Researcher: What surface does this nanobody cover, and what are the starting sequences?

Modeller: It covers a patch made mostly of loops, with hydrophobic side chains and exposed backbone, on a CheW-like domain-containing protein from a Gammaproteobacteria bacterium. Every structure and every verdict on binding here is computed rather than measured.

Researcher: I have the target as: MSDDQIKCIVLKVNDDALLMPNASVAEIVPIKNIINVANKPVWMLGYLDWRGNSVPLISFEAMGGVRMPSLATGTVKAAVLFSIGEDKNIPYVSILMQGAPSIVSVREEDIMASEVVNNHPAIEEKIEIDGTAYSIVNIERLEELVKEVLTH

The starting nanobody, numbered sequentially rather than by an antibody scheme, is: QVQLVETGGGLVQPGGSLRLSCAASGFIDNILYMGWARQVPGKGLEWVSYINYDGNAAYQDSVKGRFTISRDNAKSTVYLQMNSLKPEDTAVYYCATLYINAITRELQLSWGQGTQVTVSS

Modelled complex:
């Protein structure tokens, strides 16, 4: 019998709950002093200053189409993610969040495939755990998409 | 704080046109996005269209080709030109802006009061 549970963080965005390993998230912070950049896709919101780093801030749901970055009124937060790619020029990426994050412990046997069609380039798979829907984030692919926008 | 004022709603026949306007005022340093969401009676709120600082826009599939979003940065105003209107477009349309507050320097989202659009014979 396997006792393999993975602690995952759930990041809420508009109409979705993003699932990733808890270790992937460096910090969840208020967003201040965003520096806009010109000539970028609608999902590239700009840069935030985080611990001396210029970190790209993106709208995850806007990468997948028409969905807006957030419906929350007032101050919004970012989840800063560790880079897992080989390009040291992009050590972090951040995602605009809606609502409070949560932690779930996930066992492989509790995961059920979702019938929802996945049209998002950085979602690995849509799943259900105990009837609750989640989207597993492909962090490598997310990083690649951001890198493509930031390089000349 | 920031105030958003929508205008341009009303009653129109199917196939008709309306132009919504939304002006933002208050302590705004920078506007990242302006956009429109709509509330169909008995249903949830859904995004219709949004436009970033550079004028790059996104549209819900059901309105592509019929609706056009634009902005006037000098007036801090966003417009939604709605053509070939259908009864399914009947909703309260809300303006929203994602902006940097000039006082707190924080990213904030604000909504307008909404404007009714009714498409009916």
């Amino acid at each position: 019998m396997s006792d393999d549970q993975i602690k995952c963080i759930v990041l809420k965005v508009n109409d979705d709950a993003l699932l990733m390993p808890n270790a992937s998230v460096a910090e969840i912070v208020p967003i201040k002093n965003i520096i806009n950049v010109a000539n970028k896709p609608v999902w590239m919101l700009g840069y935030l200053d985080w611990r001396g780093n210029s970190v790209p801030l993106i709208s995850f749901e806007a990468m997948g189409g028409v969905r807006m970055p957030s419906l929350a009124t007032g101050t919004v937060k970012a989840a800063v993610l560790f880079s897992i790619g080989e390009d040291k020029n992009i050590p972090y990426v951040s995602i605009l969040m809606q609502g409070a994050p949560s932690i779930v412990s996930v066992r492989e046997e509790d995961i059920m495939a979702s019938e929802v069609v996945n049209n998002h380039p950085a979602i690995e798979e849509k799943i259900e755990i105990d009837g609750t829907a989640y989207s597993i984030v492909n962090i490598e692919r997310l990083e690649e998409l951001v890198k493509e926008v930031l390089t000349h | 704080q920031v105030q958003l004022v929508e205008t341009g709603g009303g009653l129109v026949q199917p196939g008709g046109s309306l132009r919504l306007s939304c002006a933002a005022s208050g302590f705004i340093d920078n506007i990242l996005y302006m956009g429109w969401a709509r509330q169909v009676p008995g249903k949830g709120l859904e995004w219709v269209s949004y436009i970033n600082y550079d004028g790059n826009a996104a549209y819900q599939d059901s309105v592509k080709g019929r609706f056009t979003i634009s902005r006037d940065n000098a007036k801090s105003t966003v417009y939604l030109q709605m053509n070939s209107l259908k009864p399914e477009d009947t909703a309260v349309y809300y303006c929203a802006t994602l902006y940097i507050n000039a006082i707190t320097r924080e990213l904030q989202l604000s909504w307008g009061q909404g404007t009714q659009v009714t498409v009916s014979s």

What comes of L32Y/I100M, in CDR1 and CDR3?

Modeller: The calculation favors this mutant, so it becomes the parent, the design that further swaps build on. Y32 rests against target I34 as the leucine did, while position 100 moves from target I34 to I31 and K32. Binder L98 gains target V76, though some contacts go, including binder N30's hydrogen bond to target N36. Flexible methionine may fit this loop better, but neither swap can be credited alone.

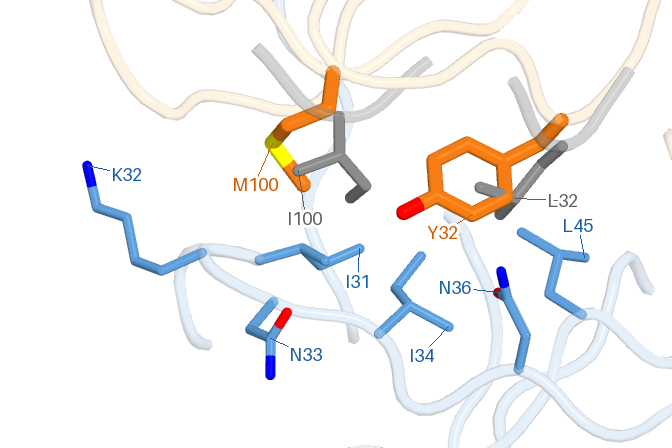
L32Y/I100M is shown near target I31, K32 and I34, with old side chains gray, new ones orange and target residues blue. Throughout, dashed lines are the polar contacts of just the one model drawn; the text goes by what most predictions agree on, which may be fewer bonds.

Researcher: What about Y32R?

Modeller: The calculation has no real preference, and the parent stays. Arginine keeps the contact with target I34, probably through its aliphatic stem, and hydrogen-bonds to target N36 and the L45 backbone. Binder M100 loses target I31, however, so gains and losses may cancel.

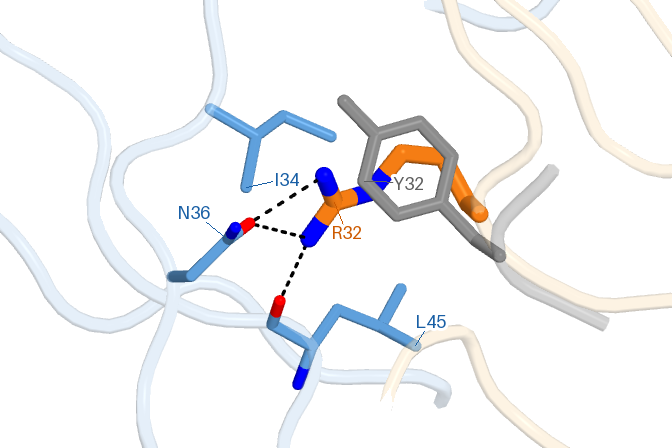
Y32R is shown beside target I34, N36 and L45.

Researcher: And N56L/L107Y, in CDR2 and CDR3?

Modeller: It is strongly disfavored, and no reliable binding pose emerges. In the parent, N56 only grazes target K40 and V42, whereas L107 nestles among target I31, I34 and V76 and pairs its backbone with V76. A larger, more polar tyrosine plausibly fits that hydrophobic spot badly, although N56L could contribute.

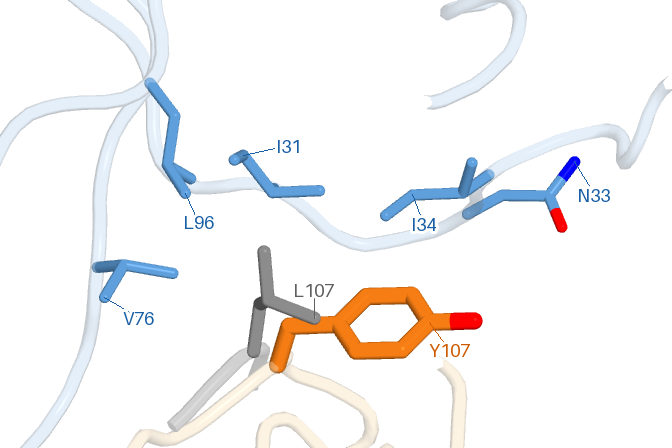
L107Y is shown with target I31, I34 and V76.

Researcher: How does M100K/Q108R fare in CDR3?

Modeller: The calculation disfavors it heavily, again without a dependable pose. The parent's M100 lies against target I31 and K32, and its Q108 skims target G74 and T75. Added positive charge near target K32 may be the trouble, but there are no trustworthy new contacts to check.

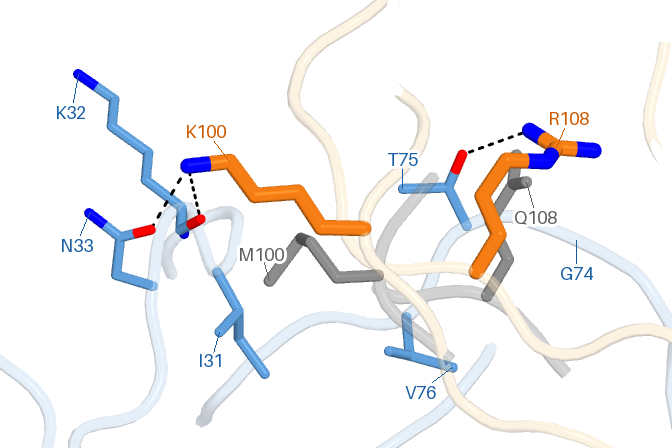
M100K/Q108R is shown near target I31, K32, G74 and T75.

Researcher: What does Y32Q/L98F do?

Modeller: This mutant is disfavored. Q32 keeps target I34 and hydrogen-bonds to N36, much as the tolerated arginine does. In CDR3, F98 leaves the leucine's partner, target V76, for P69, S70 and L96, and binder M100 loses target I31. I suspect the ring is too bulky for the leucine's place, though its effect is not isolated.

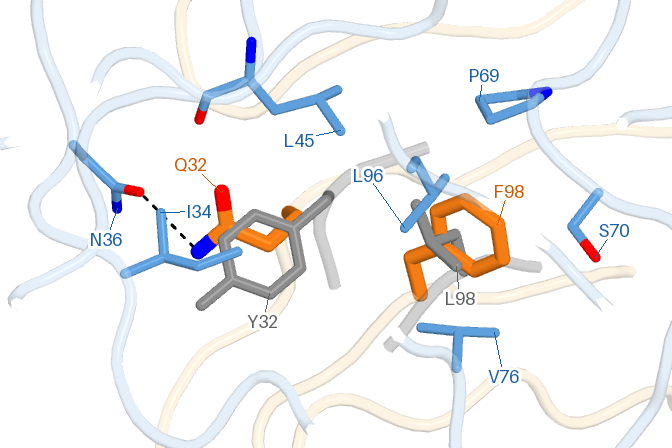
Y32Q/L98F is shown with target I34, N36, P69, S70, V76 and L96.

Researcher: And M100I/L109Y?

Modeller: It comes out level with the parent, which is kept. I100 holds target K32 but gives up I31. In CDR3, Y109 preserves the leucine's backbone hydrogen bond with target G74, and also leans on target S70 and bonds to its backbone. The extra contacts bring no net predicted gain.

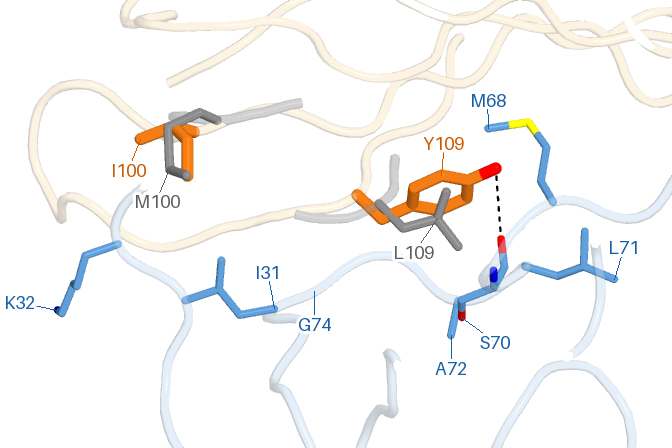
M100I/L109Y is shown near target I31, K32, S70 and G74.

Researcher: What about D54F/M100I?

Modeller: It is neither favored nor disfavored, so nothing carries forward. In CDR2, D54 only brushes target V37, A38 and N39, while the phenylalanine lies against N36, V37 and A38. I100 again lacks target I31. The swaps could offset each other, or each could matter little.

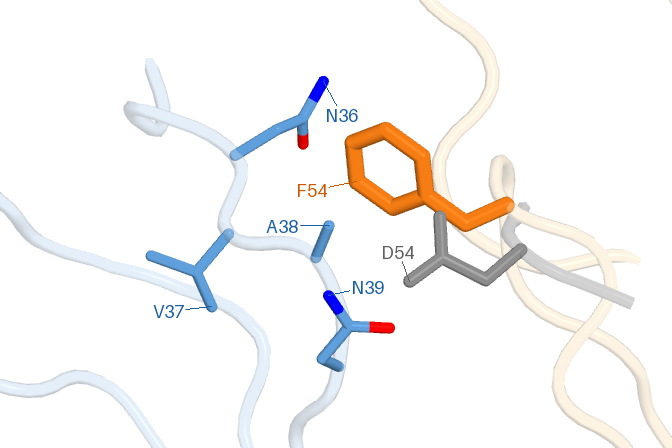
D54F is shown beside target N36, V37, A38 and N39.

Researcher: How about A96P/L109A, toward the two ends of CDR3?

Modeller: The calculation favors it, and it becomes the parent. A96 has no persistent partner, but proline reaches target M68 and L71, hydrophobic neighbors that suit its ring. It may also stiffen the loop's base. A109 keeps the backbone bond with target G74, which needs no long side chain. The new packing is a plausible cause, but the gain belongs to the pair.

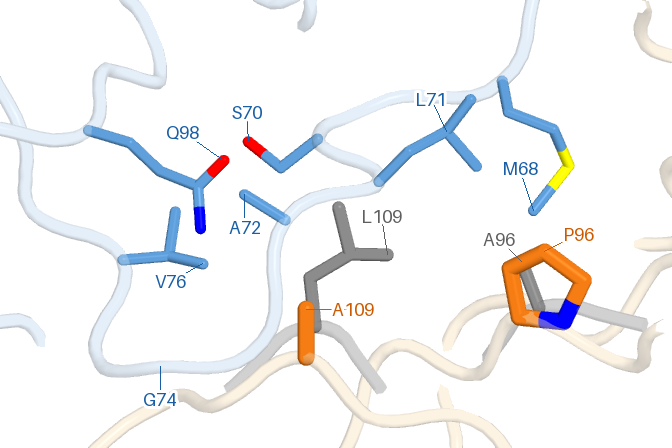
A96P/L109A is shown with target M68, L71 and G74.

Researcher: What does D54F do alone on this parent?

Modeller: The calculation is indifferent, and D54 stays. Here the aspartate hydrogen-bonds to the backbone of target N39. Phenylalanine exchanges that for packing against target N36, V37 and A38, apparently an even trade.

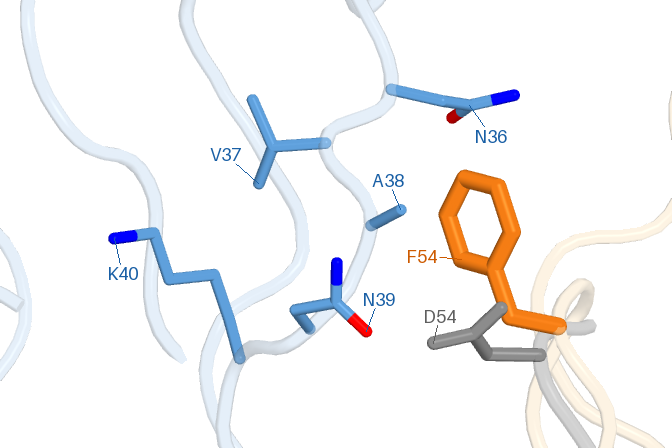
D54F is shown against the target stretch from N36 to K40.

Researcher: And M100I/A109Q?

Modeller: That mutant is strongly disfavored. M100 now spans target I31, K32 and N33, whereas isoleucine meets only K32. Q109 retains the bond to target G74, touches S70 and hydrogen-bonds to the S70 and A72 backbones. These contacts don't explain so large a drop, especially as the earlier parent tolerates I100 together with a bulky Y109. The surrounding sequence may matter.

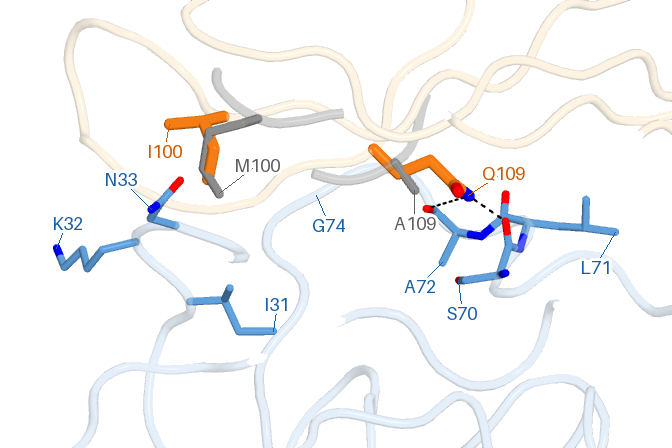
M100I/A109Q is shown near target I31, K32, N33, S70, A72 and G74.

Researcher: What happens with E106N in CDR3?

Modeller: The prediction is essentially unchanged, so the parent stands. Both side chains rest against target T75. Glutamate also hydrogen-bonds to it, while asparagine bonds to target K32 instead. A negative charge seems dispensable here.

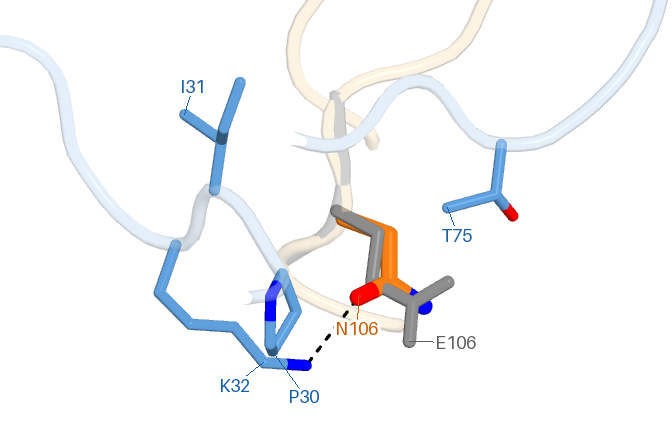
E106N is shown with target K32 and T75.

Researcher: What of Y50E/N52Y in CDR2?

Modeller: It is disfavored by the calculation. Y50 spreads over target V42, V66, R67 and M68, while glutamate hardly reaches R67 and M68. Y52 settles against target V42 and L45, where asparagine only grazed V42. That gain seems insufficient to replace an aromatic ring on a largely hydrophobic patch.

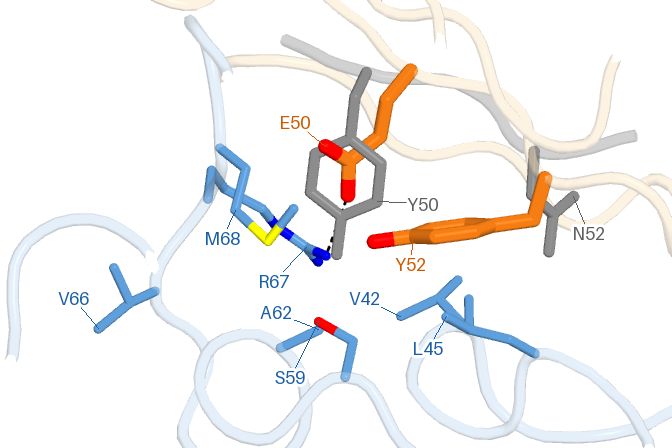
Y50E/N52Y is shown near target V42, L45, V66, R67 and M68.

Researcher: And M100W/R105Y in CDR3?

Modeller: The calculation disfavors this one. Tryptophan keeps the methionine's partners and adds target I34, while position 105 stays at the fringe near target I31 and K32. Despite new contacts elsewhere, binder Y50 loses target V66 and R67. Accommodating the large ring may shift the nanobody at Y50's expense, though either swap could be responsible.

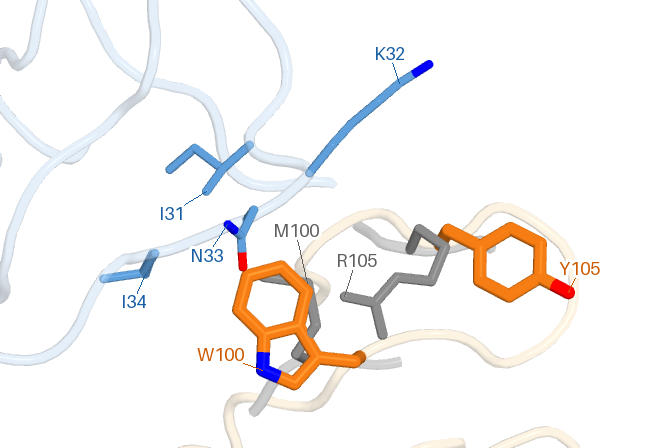
M100W/R105Y is shown beside target I31, K32, N33 and I34.

Researcher: How does Y50R/R105G come out?

Modeller: It is disfavored, and the nanobody adopts a different pose. R50 leaves the tyrosine's patch and merely brushes target A23, while G105 loses the arginine's faint contacts with target I31, K32 and N33. This fits Y50 acting as an anchor, although glycine might also loosen CDR3.

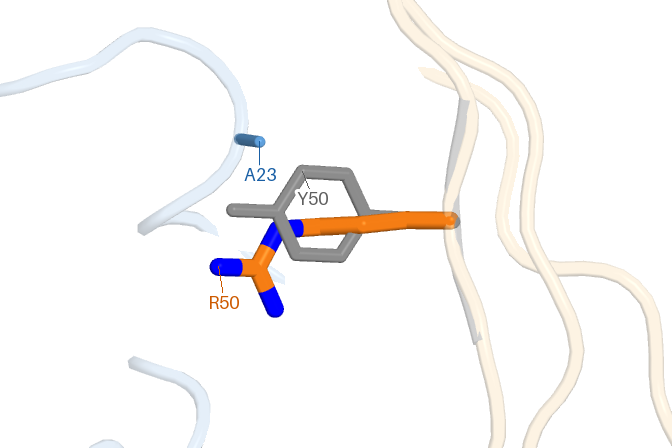
Y50R is shown near target A23, with the old binder laid onto the new pose.

Researcher: What about Y53I in CDR2?

Modeller: It is favored by the calculation and becomes the parent. Tyrosine only skims target N36, and isoleucine is similarly light on N36 and K40. The neighboring binder D54, however, gains a hydrogen bond to target N36. The benefit may be indirect, with the smaller, branched side chain letting the loop position that aspartate.

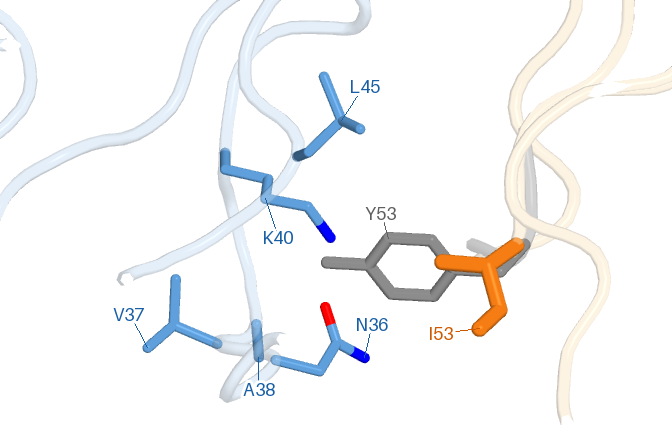
Y53I is shown with target N36 and K40.

Researcher: Which design is best overall?

Modeller: That one, carrying L32Y/Y53I/A96P/I100M/L109A. The calculation strongly favors it over the start, and its interface is predicted with confidence.

Its sequence is: QVQLVETGGGLVQPGGSLRLSCAASGFIDNIYYMGWARQVPGKGLEWVSYINIDGNAAYQDSVKGRFTISRDNAKSTVYLQMNSLKPEDTAVYYCPTLYMNAITRELQASWGQGTQVTVSS

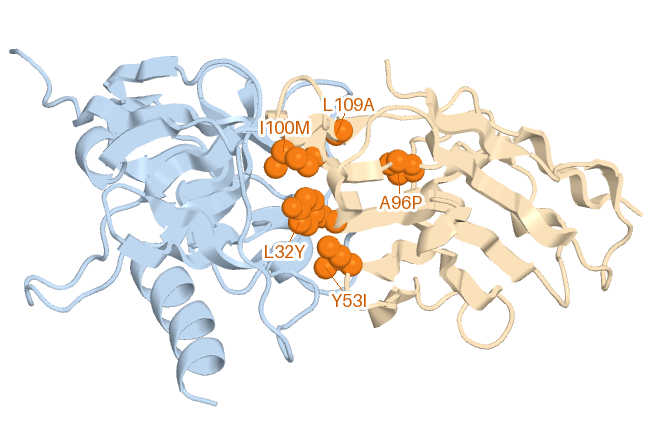
The whole final complex is shown with the target pale blue, the binder pale orange and side chains that differ from the start as orange spheres.

Researcher: So what does this target want from a binder?

Modeller: The predictions favor hydrophobic packing supported by backbone hydrogen bonds. The binder's aromatic Y33, W47 and Y50 together cover target V42, L45 and V66 through P69, with P96 also against target M68. Binder L107 fits among target I31, I34 and V76 and bonds to the I31 and V76 backbones. Around it, binder Y32 meets target I34, flexible M100 meets target I31 and K32, and aliphatic L98 meets target L71 and V76.

A small A109, alongside P96, suffices for the backbone bond with target G74, and isoleucine is preferred to tyrosine at binder position 53. Binder D54 ends up bonding to target N36 and forming a salt bridge with K40, although positions 32, 54 and 106 each tolerate other chemistry in earlier parents.

The predictions go against mutants with charge at binder position 50, aromatic rings at 98 or 107, lysine or tryptophan at 100, or M100I/A109Q. Each warning comes from paired swaps, so the blame is tentative. Extra contacts alone are not reliably favored, and keeping Y50 and L107 seated appears to matter more.